Client: The target is a DUF3006 domain-containing protein from Bacillota: MMESAVIDRIVDGRIAVLLVGEKQEQFLFPLEDLPKGAKEGSWLLVRIEEKKLLAAKLDEAKLAEAKKRIEAKLDRLRRRGRD

The starting nanobody, numbered sequentially along its chain, is: QVQLQESGGGLVQAGGSLRLSCAASGRTSSIGFVGWFRKAPGKEREFVAAIVWSNGQTYYADSVKGRFAFSRDNAKNTVYLQMNSLKPEDTAVYYCVAFLNRRYLRSGDKDNGYWGQGTQVTVSS

Here is the predicted structure of the unmutated complex.
Amino acid sequence: MMESAVIDRIVDGRIAVLLVGEKQEQFLFPLEDLPKGAKEGSWLLVRIEEKKLLAAKLDEAKLAEAKKRIEAKLDRLRRRGRD
Amino acid sequence: QVQLQESGGGLVQAGGSLRLSCAASGRTSSIGFVGWFRKAPGKEREFVAAIVWSNGQTYYADSVKGRFAFSRDNAKNTVYLQMNSLKPEDTAVYYCVAFLNRRYLRSGDKDNGYWGQGTQVTVSS
Repeated sequence: MMESAVIDRIVDGRIAVLLVGEKQEQFLFPLEDLPKGAKEGSWLLVRIEEKKLLAAKLDEAKLAEAKKRIEAKLDRLRRRGRD
Repeated sequence: QVQLQESGGGLVQAGGSLRLSCAASGRTSSIGFVGWFRKAPGKEREFVAAIVWSNGQTYYADSVKGRFAFSRDNAKNTVYLQMNSLKPEDTAVYYCVAFLNRRYLRSGDKDNGYWGQGTQVTVSS
């Protein structure tokens, strides 16, 4: 079962503090165990059992939404510049 | 405000054991997790171990895994770090640090942790 999580802070440059699920339960995991590109503020989908990180990936839905917003802004700028 | 007091440091021969204590007072219900850091002369401060206050999850640096273990006494707001199979490389001043749960932060609270004064651990060969 994958749950939504956010990286709340990174301690000592290597320890990720995650807030997981609707209850925002706190967990600590090595930053190196998280997907490449994860940083403070990153949203993740995680599977945690018995306080162990079994799976983690970047939230692709939120990444895709951000990409769509950026591309829409660029399209507006290109059209405005031709007018 | 959270105050921390370390104790249990001392001189021990290599292979020996010590148990460090970190007693918390003040707004202890706001603690998210407690960590141990250590500082040796000529080295940068190093993360050692952490325990999450609410669920007891522990996290250890690779250099101490299998040798150091947390426990805690919730009735006394105290965590313990049992240090076994000590090596000269473990020689340092050990600090406990409380990081507040951001869900409970108030105006004026520190976000970079509440640090104890430190306790010296010396491991002789």

Consultant: All structures and outcomes here are computed predictions about the interface, not measurements.

Client: The first round is V52I/R102W. The binder's V52, in CDR2, rests on target L28. Its R102, in CDR3, lies against target D8 and R9, with a salt bridge and a backbone hydrogen bond to D8. Are these swaps likely to reinforce the interaction?

Consultant: No, they likely undermine it severely, and no reliable binding mode emerges. Tryptophan cannot form that salt bridge, a plausible cause, though V52I may share the blame. The starting design remains our template.

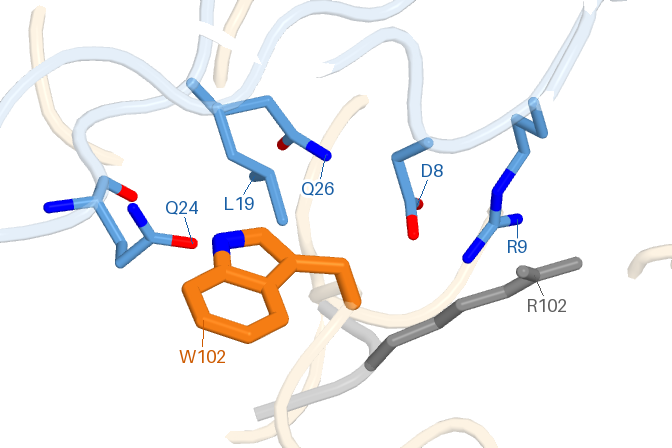
R102W is overlaid on the earlier pose near target D8, R9 and L19, with the old side chain gray, the new one orange and target residues blue. Dashes in these pictures mark polar contacts in a single prediction; the discussion ignores those that don't recur across predictions.

Client: Next is R102G/R103A. Beside R102 and its partner D8, the binder's R103 hydrogen-bonds to the backbone of target K23. Is the effect on affinity enhancing, neutral or detrimental?

Consultant: Strongly detrimental, in the prediction, with no convincing complex. Neither small residue can replace an arginine's long polar reach. Both rounds remove R102, which suggests it matters, but neither isolates it.

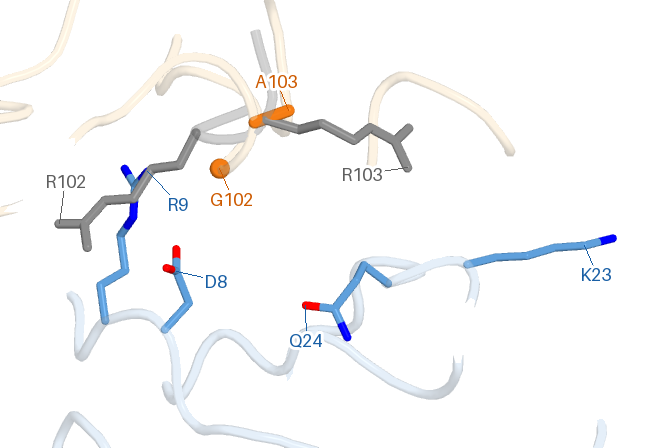
R102G/R103A is overlaid on the earlier pose beside target D8, R9, K23 and Q24.

Client: S29F/Y104G changes binder residues in CDR1 and CDR3 that have no consistent contact with the target. Does this variant bind more tightly than the template?

Consultant: No, it is predicted to bind far less tightly, and its placement is uncertain. The contacts don't explain this; altered loop shape is one possibility.

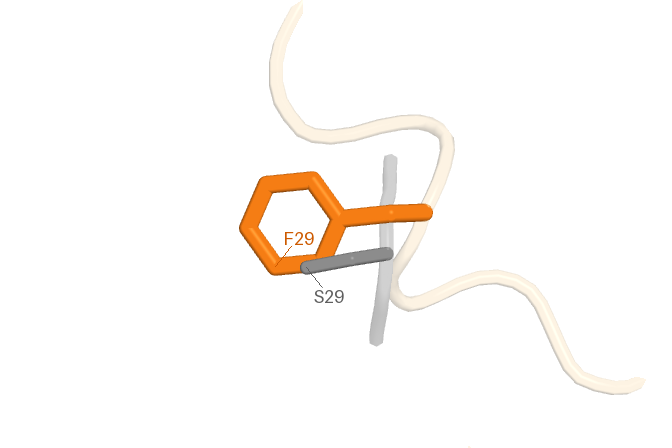
S29F is shown, with no target residue near enough to draw.

Client: In the binder's CDR1, G32 grazes target Q26, while F33 sits on target V17 and L28. Is G32Q/F33W likely to strengthen the interaction?

Consultant: No, it likely weakens it greatly, leaving no dependable pose. Both swaps add bulk against the target's strands, so crowding is possible, but this round cannot say from which.

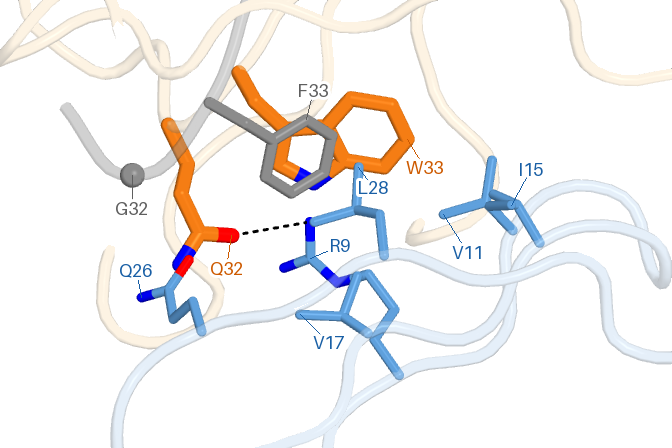
G32Q/F33W is shown with target V11, V17, Q26 and L28.

Client: The binder's N55, in CDR2, hydrogen-bonds to target E25 and the backbone of Q26, and its own backbone bonds to target K51. How would you classify N55P?

Consultant: Very detrimental to predicted affinity, with no credible docking. Proline lacks both the side-chain amide and the backbone NH, so it probably cannot sustain that network, and it may distort the loop too.

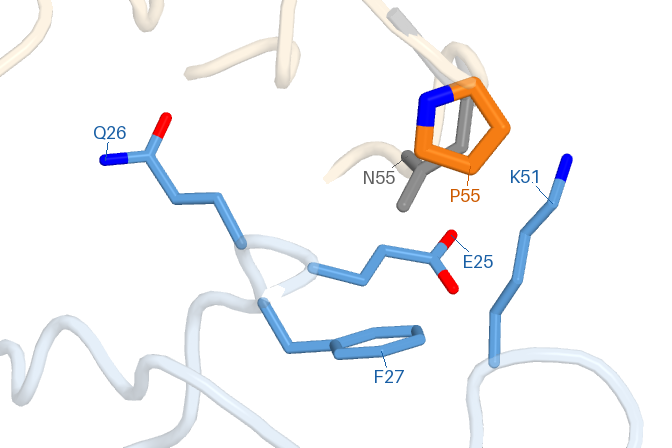
N55P is overlaid on the earlier pose next to target E25, Q26 and K51.

Client: F99Y/D109P alters the binder's CDR3, where F99 leans on target V11 and D109 makes no lasting contact. Is binding tighter than the template's?

Consultant: Yes, it is modelled as tighter, and this becomes the template. Y99 still leans on V11, P109 has no steady partner, and the binder's Y59 loses touch with target F29. These contacts don't account for the gain. Proline might stiffen the loop, but either swap could be responsible.

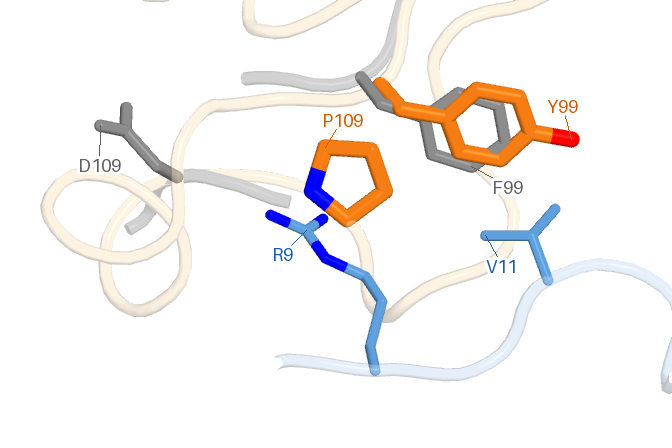
F99Y/D109P is shown with target R9 and V11.

Client: The binder's N101, also in CDR3, only brushes target R9 and Q26. Is N101H likely to reinforce the interaction?

Consultant: Yes, likely reinforced, so H101 joins the template. It hydrogen-bonds to the backbone of target Q24, and the binder's Y59 gains packing on target L28 and F29. The compact, polar ring may fit this spot better and help the neighboring loops settle.

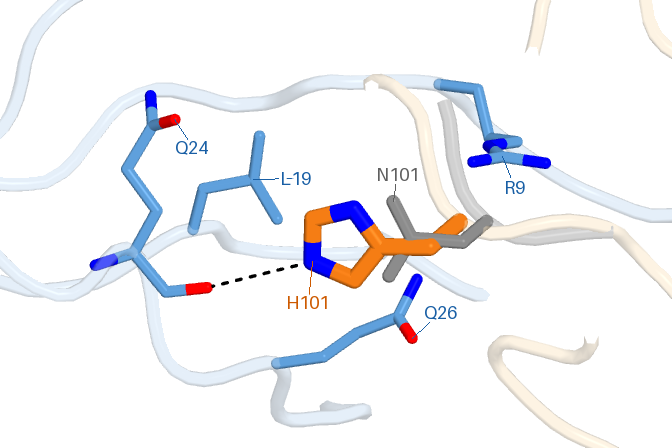
N101H is shown among target R9, L19, Q24 and Q26.

Client: H101Y then replaces the histidine bonded to target Q24. Enhancing, neutral or detrimental?

Consultant: Heavily detrimental to computed affinity. Y101 lies against target Q26 without the Q24 bond, and the binder's R102 loses its contact with target L19. The longer ring probably fits poorly and disturbs its neighbor. We keep histidine.

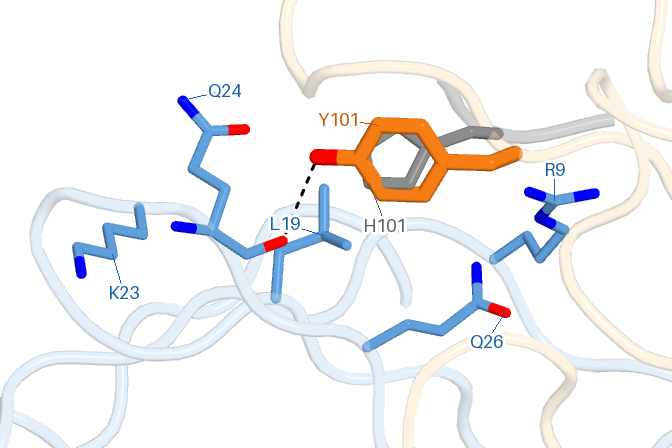
H101Y is shown with target R9, L19, Q24 and Q26.

Client: With G32L/Y99L, we change the binder's glycine skimming target Q26 and its tyrosine on target V11. Does it bind more tightly?

Consultant: No, far less tightly by prediction, and no trustworthy arrangement appears. Again a side chain at binder position 32 accompanies a large loss, although removing the ring at 99 could also contribute.

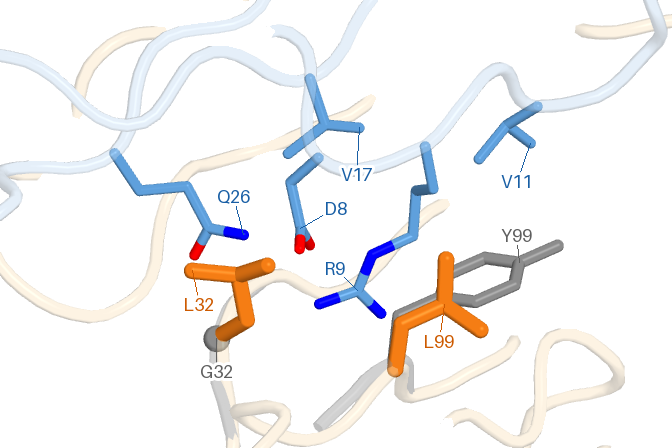
G32L/Y99L is overlaid on the earlier pose near target R9, V11, V17 and Q26.

Client: W53L/Y59L is in the binder's CDR2. W53 has no regular target contact, while Y59 covers target I15, L28, F29 and P30. Is the interaction likely to be reinforced?

Consultant: Yes, it likely is, and both swaps enter the template. L59 covers the same hydrophobic patch, so an aromatic ring seems unnecessary there, and L53 still has no steady partner. Hydrogen bonds from binder Q57 to the backbone of target K51 and from binder H101 to target Q24 disappear, so the latter is apparently dispensable. The contacts don't explain the gain, and neither swap can take sole credit.

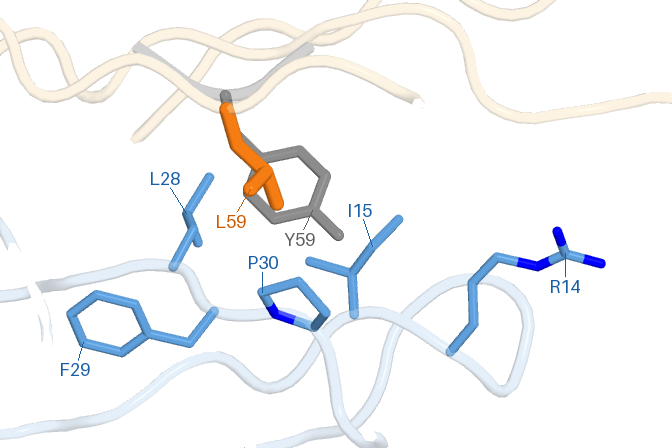
Y59L is shown against target I15, L28, F29 and P30.

Client: The binder's L100, in CDR3, hydrogen-bonds through its backbone to target R9. Where does L100Y fall: enhancing, neutral or detrimental?

Consultant: Neutral for predicted affinity, so the template stays. Y100 makes the same bond. Since that comes from the main chain, the side chain probably matters little.

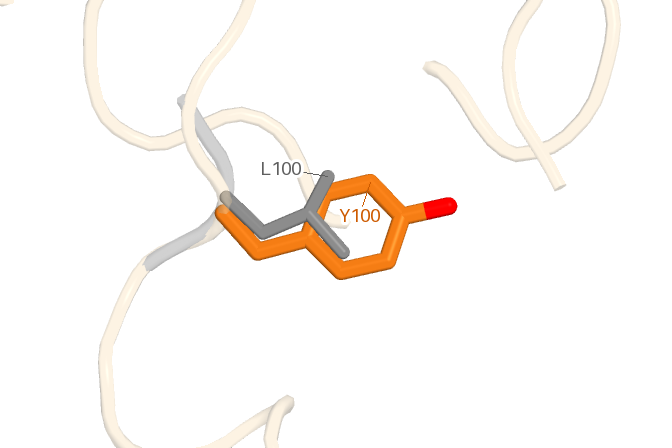
L100Y is shown, with no target residue close enough to include.

Client: F33W/L100F changes that same binder residue along with F33, which now touches target V17, Q26 and L28. Is this any tighter than the template?

Consultant: No, it is expected to bind about as tightly, and we carry neither swap forward. F100 keeps the backbone bond to R9. W33 holds V17 and L28 and trades Q26 for target V11, while the backbone of binder G32 bonds to Q26. Tryptophan seems to fit here, which points toward G32Q in the earlier G32Q/F33W loss.

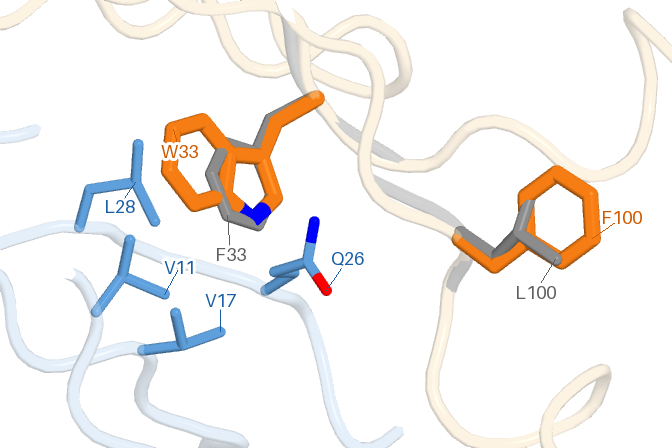
F33W/L100F is shown with target V11, V17, Q26 and L28.

Client: F33L/Y99S replaces the binder's rings on target V17, Q26 and L28 and on target V11. Is that likely to strengthen the interaction?

Consultant: No, it is likely much weakened. L33 retains only L28, S99 hydrogen-bonds to target R9 instead of covering V11, and the binder's framework F37 picks up V11. The new contacts apparently cannot make up for the lost aromatic surface, though the swaps' shares are unknown.

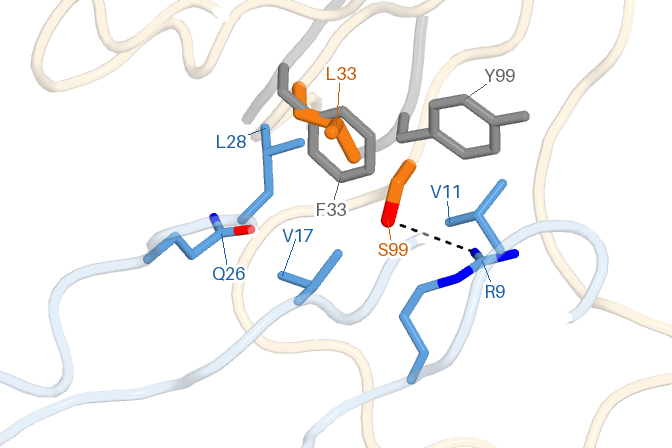
F33L/Y99S is shown with target R9, V11, V17, Q26 and L28.

Client: Next comes L59E, at the binder's leucine on target I15, L28, F29 and P30. How do you classify its effect?

Consultant: Detrimental to modelled affinity. Of that patch, E59 touches only P30, although binder F33 gains target V11. A charged carboxylate is probably a poor partner for a greasy surface that both tyrosine and leucine cover.

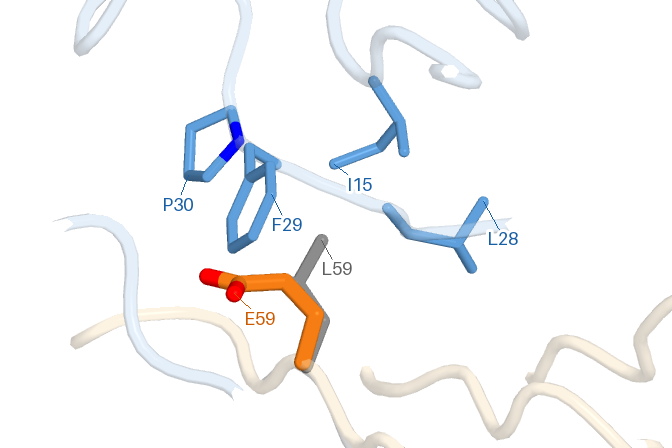
L59E is shown beside target I15, L28, F29 and P30.

Client: What about G32F, where the binder's glycine just grazes target Q26? Does it bind more tightly than the template?

Consultant: No, the prediction is much weaker binding. F32 does reach target V17, Q26 and L28. But binder F33 exchanges V17 for target V11, binder V52 loses Q26, and binder N55 loses its bond to target E25. The new ring seems to displace established contacts. With the glutamine and leucine variants, this suggests that position 32 needs glycine's small size or flexibility.

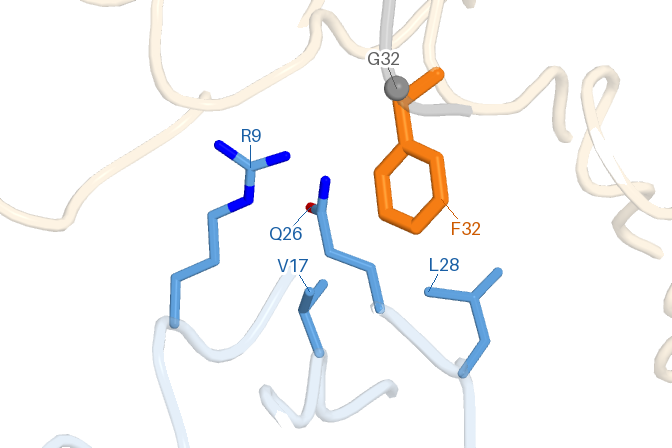
G32F is shown with target R9, V17, Q26 and L28.

Client: N55E/L59G changes the binder's asparagine bonded to target E25, Q26 and K51, and its leucine on the patch around target L28. Is the interaction likely to be reinforced?

Consultant: No, it is likely badly undermined, with no well-defined complex. Glutamate could repel E25, and glycine leaves no side chain to cover the patch. Either might be enough.

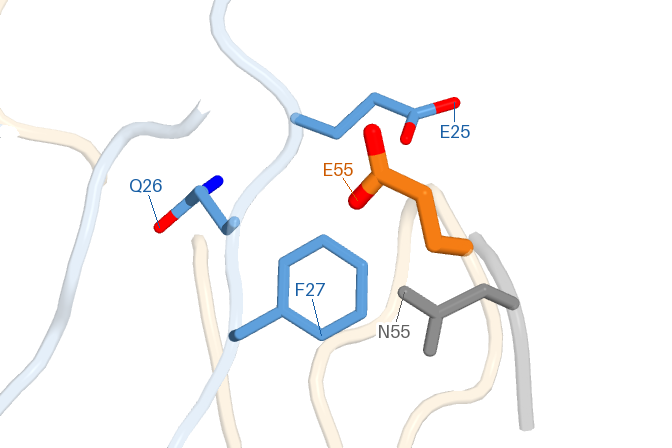
N55E is shown near target E25, Q26 and F27.

Client: Which design comes out best overall?

Consultant: The template carrying W53L/Y59L/F99Y/N101H/D109P. Its interface is confidently modelled, and it is predicted to bind far better than the start: QVQLQESGGGLVQAGGSLRLSCAASGRTSSIGFVGWFRKAPGKEREFVAAIVLSNGQTLYADSVKGRFAFSRDNAKNTVYLQMNSLKPEDTAVYYCVAYLHRRYLRSGPKDNGYWGQGTQVTVSS

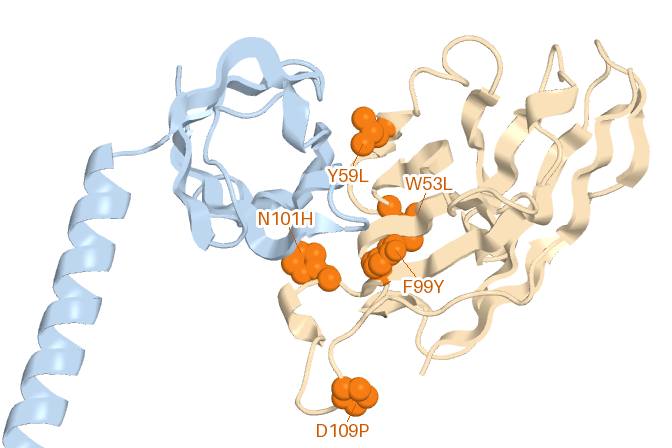
The final complex has the target in pale blue, the binder in pale orange and the side chains that differ from the start as orange spheres.

Client: So what does this target want from a binder?

Consultant: The predictions favor hydrophobic cover of its strands, bordered by polar contacts. That means an aromatic at binder position 33 over target V17 and L28, another at 99 over target V11, and leucine or a similarly hydrophobic side chain at 59 over target I15, L28, F29 and P30. Binder V52 and Q57 also lie on L28, and framework F37 and F47 meet target D12 and I15, though none of these is varied alone.

On the polar side, they favor keeping binder N55 for target E25, Q26 and K51, and probably binder R102 for the salt bridge to target D8. Histidine does best among the residues tried at binder position 101, while 100 bonds through its backbone and accepts leucine, tyrosine or phenylalanine.

They argue against bulk at binder position 32, proline at 55, glutamate at 59, tyrosine at 101, and shrinking 33 and 99 together. An added contact is worth little if it displaces those already holding the target.